The target was a STAS/SEC14 domain-containing protein from Gammaproteobacteria, with this sequence: MTDFIAHGKFSVTPYGEVLLCEIQGAWNKEGSELLIEELKSLVQGFAGKKWARVMDMQSWELSTPDAISLMTDFSAWEDQHGCVLRCYIGLNPIQQQLLEMKYQHSHKPQHFSHTDTALTYAKQFLQRL

The starting binder was a nanobody, numbered here sequentially along its chain: QVQLQESGGGLVQPGSSLRLSCAASGFTFDEYYMHWVRQAPGKGPEWVSIISKSGGVTNYATSVKGRFSISRDNPSKTLYLQMNSLRPEDSAVYYCARSAPGVVSPGTVEGLDYRGQGTQVTVSS

In silico complex, binder last:
């Protein structure tokens, strides 16, 4: 069994069906498992409604390769459970290109400089559906 | 009032098992990630384990992995720590703790709220 201490500080704040995830520090697979559990729990409460994930990465430092893979694999579950939009704040252009490659078979990630702008965009996106 | 009350500690021989309980009141228990922390005499607090709101995800300090098991019963607002194969170095006061509201910080005691007196576990050789 993998025995590493979980790393990665987060909060998840719902604004209706928009989930704001604030990500801090260095992440491993075990930390990502905790975030995924939180997201799955909140999505169950949406009862099949469409939803959006907004990722504030401004305090994120790095993730191990298996943490990145786990989140990418989780995106398939999200797509099957009503996720229609992913927004990111705080990624530089290289990080944005890498993310777009990881999500090339899913909804194209949308990039923002400010969390308030991303939340407004996501709320309006869901209202137009 | 937020209250956390630990119980189930005692004096045991090496290799023994103990089950700690933590009764929670004064807050919405199932909306918090819960932790166990321990503190041996003359040492700083040591993070032991975390459990997610539903109980579906757990994680442990390396020193206890494979021997300790965290669990929770949300209807009864109770957190548990099953401790197997106890060693003298497990001797400490054990505290249950909750995360700060809305924030999850695994693997660290920073930002945790300790509200009980703890329960003493002593493993004598």
């Amino acid at each position: 069994m993998t025995d590493f201490i979980a790393h990665g500080k987060f909060s998840v704040t719902p604004y209706g069906e928009v989930l704001l995830c604030e990500i801090q520090g260095a992440w491993n697979k075990e930390g990502s498992e905790l975030l995924i559990e939180e997201l799955k729990s909140l999505v169950q409460g949406f009862a099949g409604k469409k939803w959006a994930r907004v990722m504030d990465m401004q305090s994120w430092e790095l993730s191990t390769p298996d943490a990145i893979s786990l989140m990418t694999d989780f995106s398939a579950w999200e797509d099957q459970h009503g996720c229609v939009l992913r927004c990111y704040i705080g990624l530089n252009p290289i990080q944005q290109q890498l993310l777009e490659m990881k999500y090339q078979h899913s909804h194209k990630p949308q990039h923002f400089s400010h969390t308030d702008t991303a939340l407004t965009y996501a709320k309006q996106f869901l209202q137009r559906l | 009032q937020v209250q956390l009350q630990e119980s189930g500690g005692g004096l045991v021989q090496p290799g023994s098992s103990l089950r700690l309980s933590c009764a929670a009141s004064g807050f919405t228990f199932d909306e918090y990630y819960m932790h166990w922390v321990r503190q041996a005499p003359g040492k700083g607090p040591e993070w032991v384990s975390i459990i997610s709101k539903s109980g579906g995800v757990t994680n442990y300090a390396t020193s206890v992995k494979g021997r300790f098991s965290i669990s929770r019963d949300n209807p009864s607002k109770t957190l548990y720590l099953q401790m197997n194969s106890l060693r003298p170095e497990d001797s400490a006061v054990y505290y249950c703790a909750r995360s700060a509201p809305g924030v999850v910080s695994p693997g660290t005691v920073e930002g945790l709220d300790y509200r009980g007196q703890g329960t003493q576990v002593t493993v004598s050789s």

Every structure and every effect on binding described here was predicted by computation rather than measured.

The first mutant carried P106H, in the binder's CDR3 loop, and it underperformed the starting design in silico. Neither the proline nor the histidine version could be placed on the target with confidence, so no contacts explained the difference. The start remained the incumbent, the best design so far.

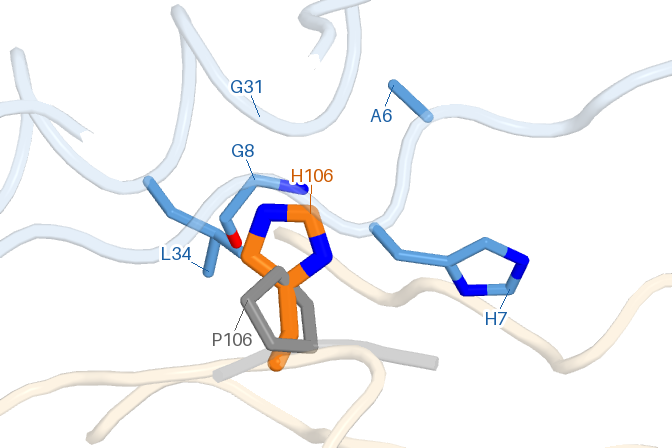
P106H near target A6, H7, G8, G31 and L34, with the old side chain in gray, the new one in orange and target residues in blue. These views use one predicted model apiece and draw its polar contacts as dashes; a bond that most other predictions lack is treated as absent in the text.

In CDR2, V57L lengthened a hydrophobic side chain by one carbon, and predicted affinity was lower. The binding mode was uncertain with either residue, which left the cause open, and valine stayed.

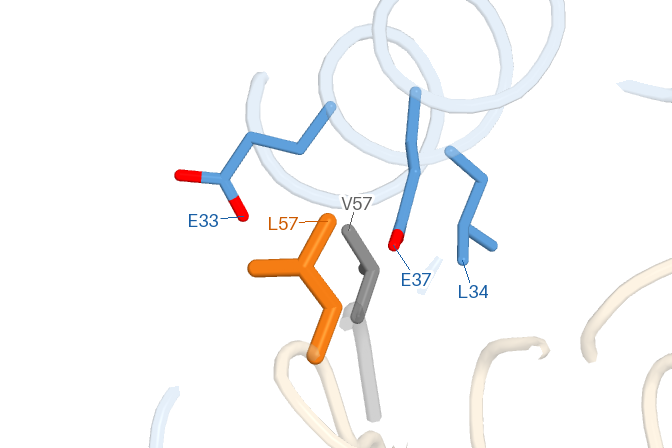
V57L with target E33, L34 and E37.

Back in CDR3, S105G came out behind in the prediction. Glycine removes the serine side chain and loosens the backbone, but with no reliable complex before or after, the loss could not be traced to an interaction.

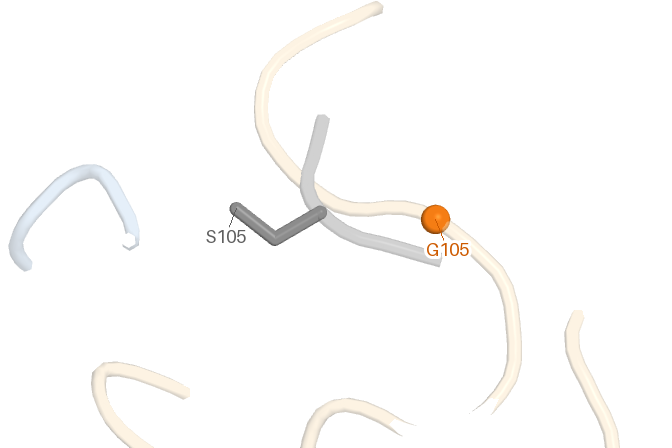
S105G, with the old binder laid onto the new pose and no target residue close enough to draw.

With P106F, computed binding went up sharply, and the nanobody now had a well-defined place on the target. The phenylalanine lay against target A6, H7, G8, W27 and G31, while its backbone hydrogen-bonded to the backbone of G8. Glycines plausibly left room for a large ring beside the tryptophan, and replacing proline also freed a backbone NH. This mutant became the incumbent.

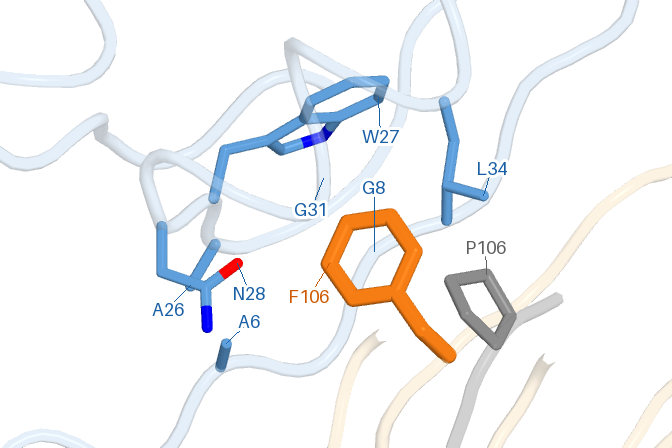
P106F among target A6, G8, A26, W27, N28, G31 and L34.

Next door, G107A fell far behind that new incumbent in the prediction. The glycine had only grazed target A6 and H7, yet with alanine the complex was no longer dependable. Perhaps there was no room for a methyl group, or the loop needed a backbone conformation that favors glycine.

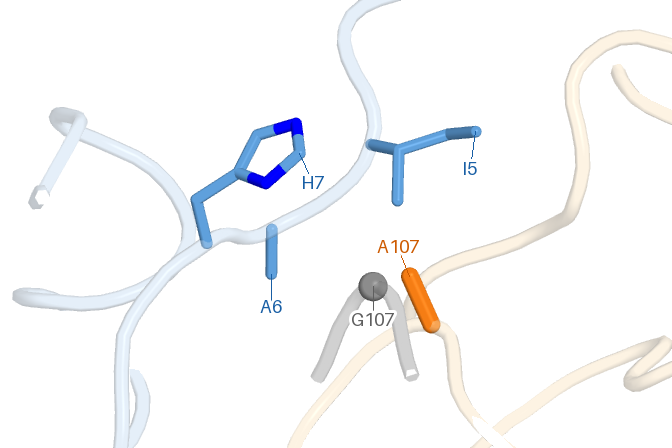
G107A beside target I5, A6 and H7.

The CDR2 substitution V57A outperformed the incumbent in silico. Valine had rested against E33, L34 and E37 on a target helix. Alanine kept those contacts and added a hydrogen bond from its backbone to E37, suggesting that a smaller side chain let the loop settle closer. V57A was carried forward alongside P106F.

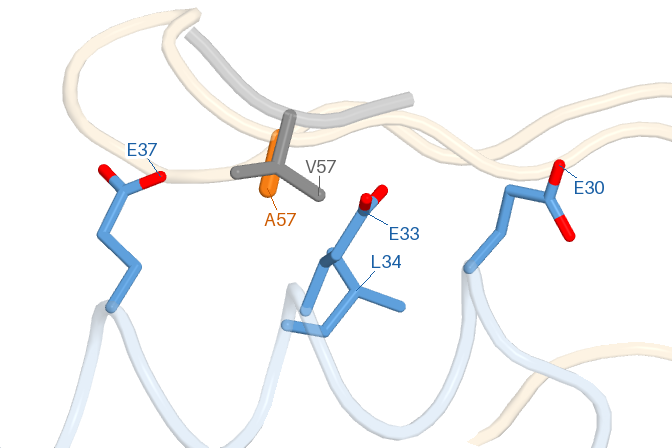
V57A with target E30, E33, L34 and E37.

On this background, S105G left computed binding about where it was. The serine had leaned on target K9, whereas glycine only brushed G8 and K9. Binder F106 also lost a contact with target L34 that it had made in the incumbent. Neither interaction seemed to count for much, and serine was retained.

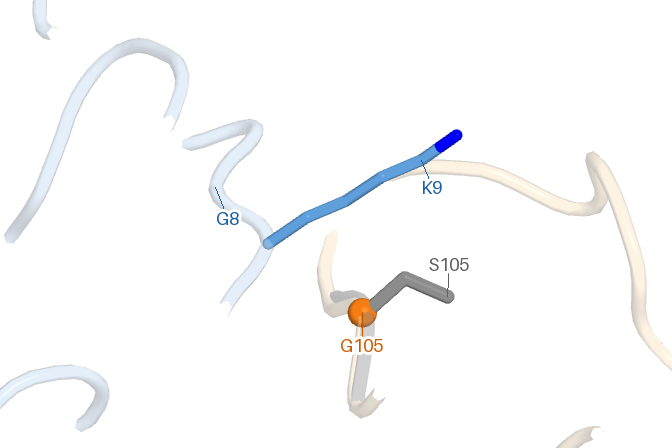
S105G next to target G8 and K9.

For V104M, also in CDR3, predicted affinity was much lower. Valine had sat against F10 on a target strand, with a hydrogen bond joining their backbones, and the methionine mutant had no trustworthy placement. Beta-branched valine favors an extended backbone, so a longer, more flexible residue may have upset this strand-like pairing.

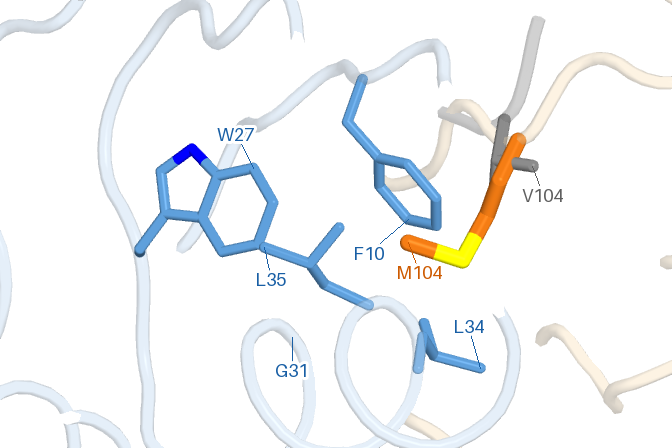
V104M laid onto the earlier design's pose, with target F10, W27, G31, L34 and L35.

A57Y put an aromatic ring into CDR2, and computed binding went down steeply. Alanine's contacts with target E33, L34 and E37 gave way to a complex that could not be modelled with confidence. Tyrosine was probably too bulky for a position so near the helix.

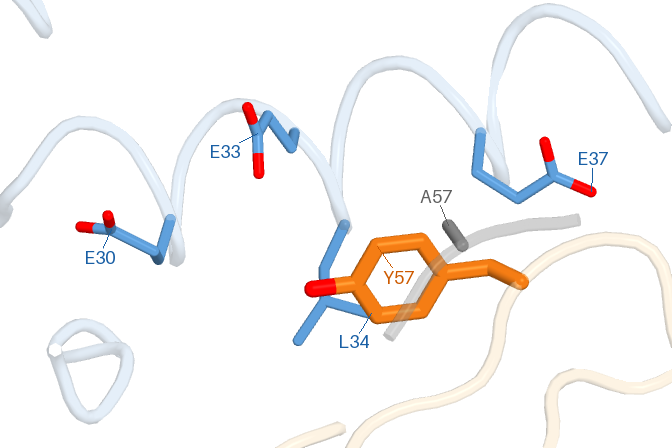
A57Y alongside target E30, E33, L34 and E37.

The CDR3 mutant G107H underperformed by a wide margin in silico. Where glycine had lightly met target A6 and H7, histidine left the binding mode unresolved. Since alanine had done the same, the likely problem was having any side chain here.

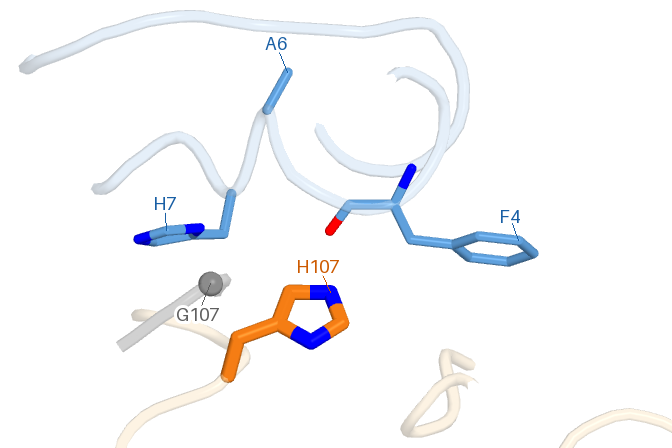
G107H near target F4, A6 and H7.

With A57E, the binder came out far behind in the prediction. No convincing complex emerged, but alanine's surroundings offered a reason. A glutamate here would bring both extra length and negative charge up to target E33 and E37, which are themselves acidic.

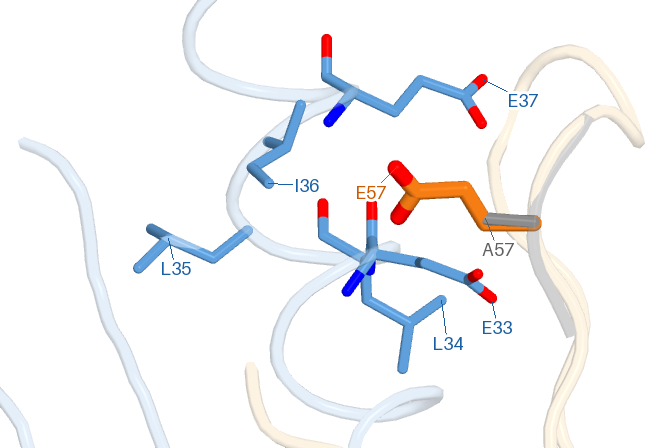
A57E laid onto the earlier design's pose, with target E33, L34, L35, I36 and E37.

A57D introduced the shorter acidic residue, and predicted affinity was again far lower. The fit that alanine had made against the helix was replaced by an uncertain arrangement. Aspartate is still larger than alanine, and it presumably faced the same repulsion from the target's glutamates.

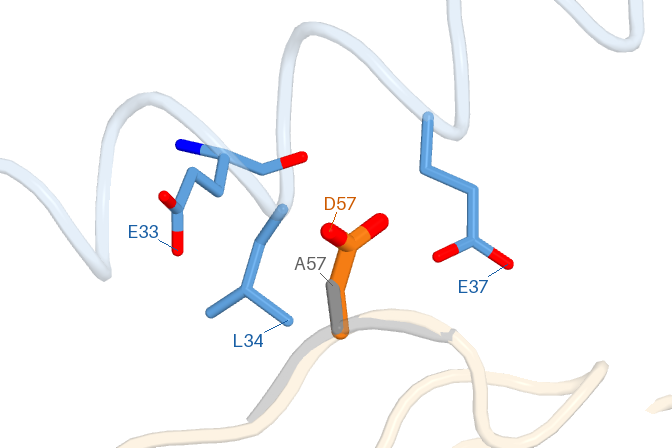
A57D superposed on the earlier design's pose, beside target E33, L34 and E37.

In CDR3, S105N finished roughly level with the incumbent in the prediction. Asparagine lay against target K9 as serine had, one small polar residue standing in for another. Together with the glycine result on this background, that pointed to a tolerant position. The substitution was not kept.

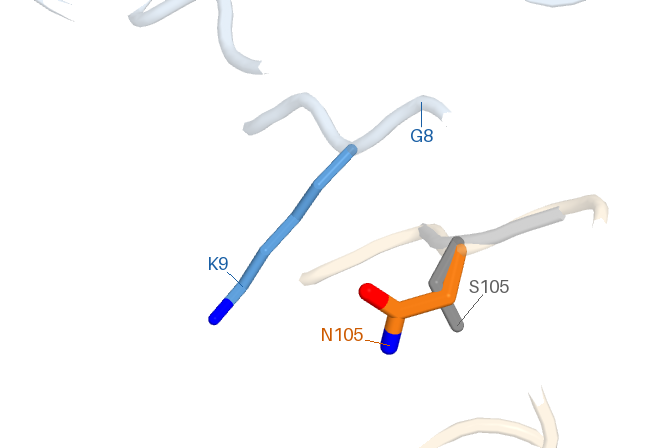
S105N with target G8 and K9.

F106H exchanged one ring for another, and computed binding went down a long way. Histidine preserved the backbone hydrogen bond to target G8 and still touched G8, G31 and L34, but it lost A6, H7 and W27. The hydrogen bond alone was evidently not enough, and the site appeared to prefer the larger, more hydrophobic ring.

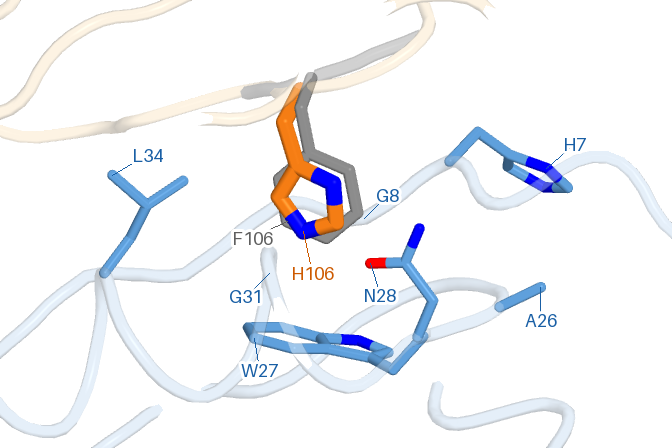
F106H among target H7, G8, A26, W27, N28, G31 and L34.

The CDR2 substitution G56A left predicted affinity essentially unchanged. Both residues made only glancing contact with target E37. Unlike the glycine at binder position 107, this one could apparently accept a methyl group, though it gained nothing by it, and the incumbent stood.

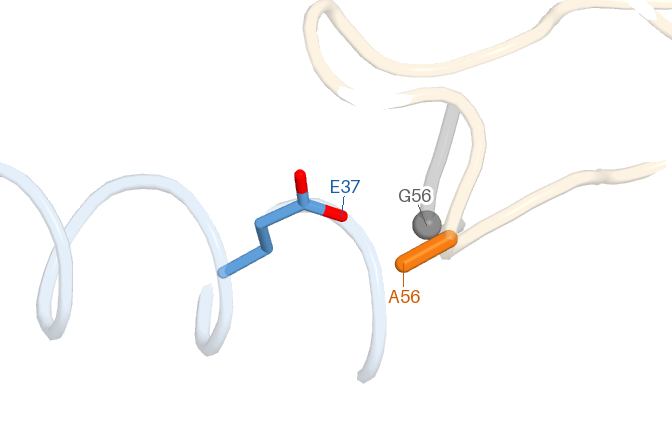
G56A beside target E37.

One residue along, A57L strongly underperformed in silico. Leucine still met target E33, L34 and E37, but its backbone made no hydrogen bond to E37. Binder S54 also lost its hydrogen bond to E37, and binder F106 lost touch with target L34. Because leucine is uncharged, this suggested that bulk alone could wedge CDR2 away from the helix.

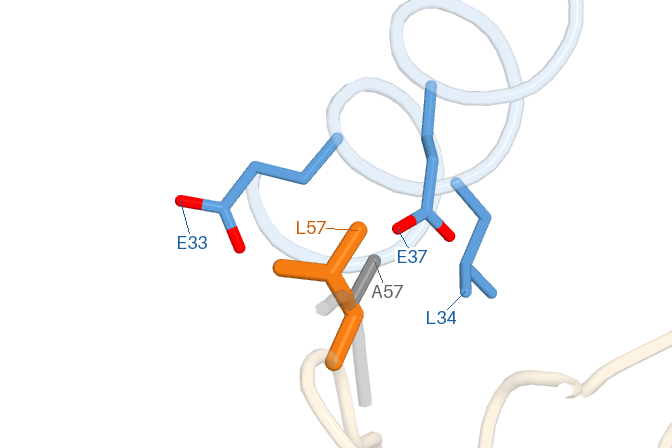
A57L against target E33, L34 and E37.

F106P restored the starting proline, and predicted affinity was substantially lower. Proline reached target A6, G8 and L34, but gave up H7, W27, G31 and the backbone hydrogen bond, consistent with its compact ring and missing NH.

Elsewhere, binder W47 and N59 gained contact with target I5, and N59 hydrogen-bonded to the backbone of target F4. Meanwhile binder S52 lost its hydrogen bond to target E37, and binder A57 left E33 and L34. The nanobody seemed to have shifted, with the new contacts failing to make up for the old.

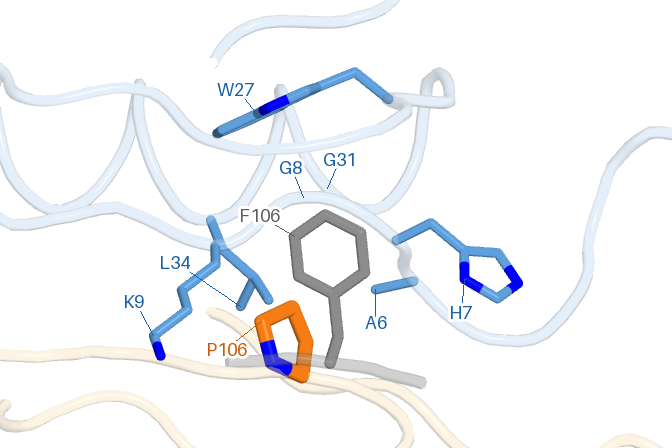
F106P with target A6, H7, G8, K9, W27, G31 and L34.

Further along CDR3, G111N came out ahead in the prediction. Glycine had made no consistent contact with the target, while asparagine just reached target K9, and binder F106 lost its contact with target L34. These small changes did not explain the gain, although asparagine may have steadied the loop. The mutant became the incumbent.

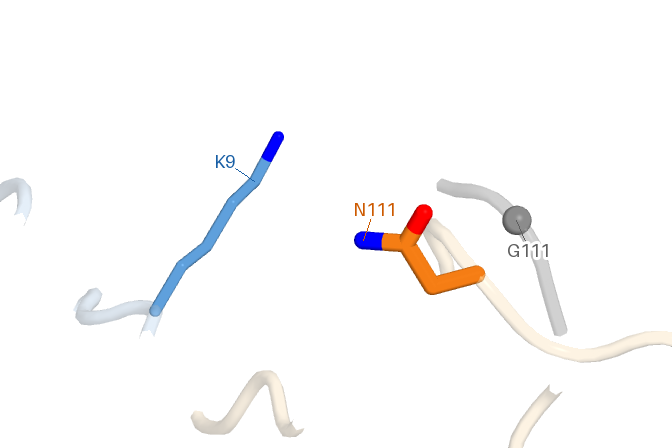
G111N near target K9.

The best design overall thus combined V57A, P106F and G111N. Its predicted affinity was far higher than that of the start, and its interface was modelled with confidence.

Its sequence was: QVQLQESGGGLVQPGSSLRLSCAASGFTFDEYYMHWVRQAPGKGPEWVSIISKSGGATNYATSVKGRFSISRDNPSKTLYLQMNSLRPEDSAVYYCARSAPGVVSFGTVENLDYRGQGTQVTVSS

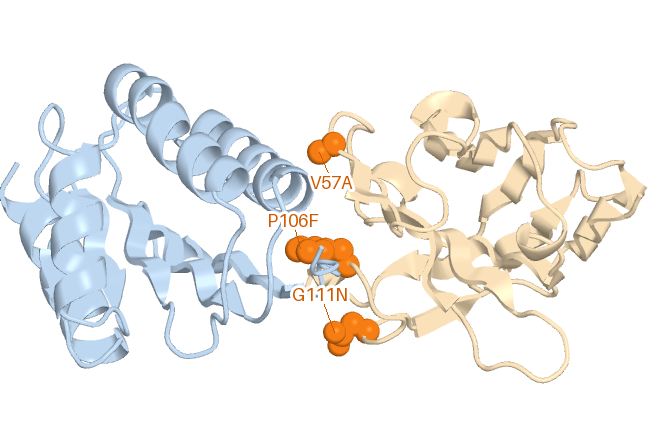
The whole final complex, with the target in pale blue, the binder in pale orange and the side chains from V57A, P106F and G111N as orange spheres.

Taken together, the predictions favored a binder that engaged the target's strand with CDR3 and its helix with CDR2. In CDR3, the best residue tried at 106 was phenylalanine, with a hydrophobic ring reaching target A6, H7, W27 and G31 and a backbone able to pair with G8. Valine at 104 supplied a similar pairing with target F10. Between those target residues, K9 was met by binder V103 and by a salt bridge from binder E110. Asparagine was preferred to glycine at 111, for reasons that remained unclear.

In CDR2, the predictions favored a small, uncharged alanine at 57, lying against target E33 and L34, with its backbone joining binder S52 and S54 in hydrogen bonding to target E37. Around it, binder Y33 and I50 covered target L34, while binder Y33 and K53 met target E38 through a hydrogen bond and a salt bridge. Binder N59 hydrogen-bonded to target N28, and framework K65 paired with target E30. These supporting residues were never varied, but their hydrogen-bond donors and positive charges looked well suited to an acidic helix.

Once the interface was established, binder positions 56 and 105 tolerated the small residues tried. What the predictions argued against was bulk or negative charge at 57, methionine at 104, histidine or proline at 106, and giving up the glycine at 107.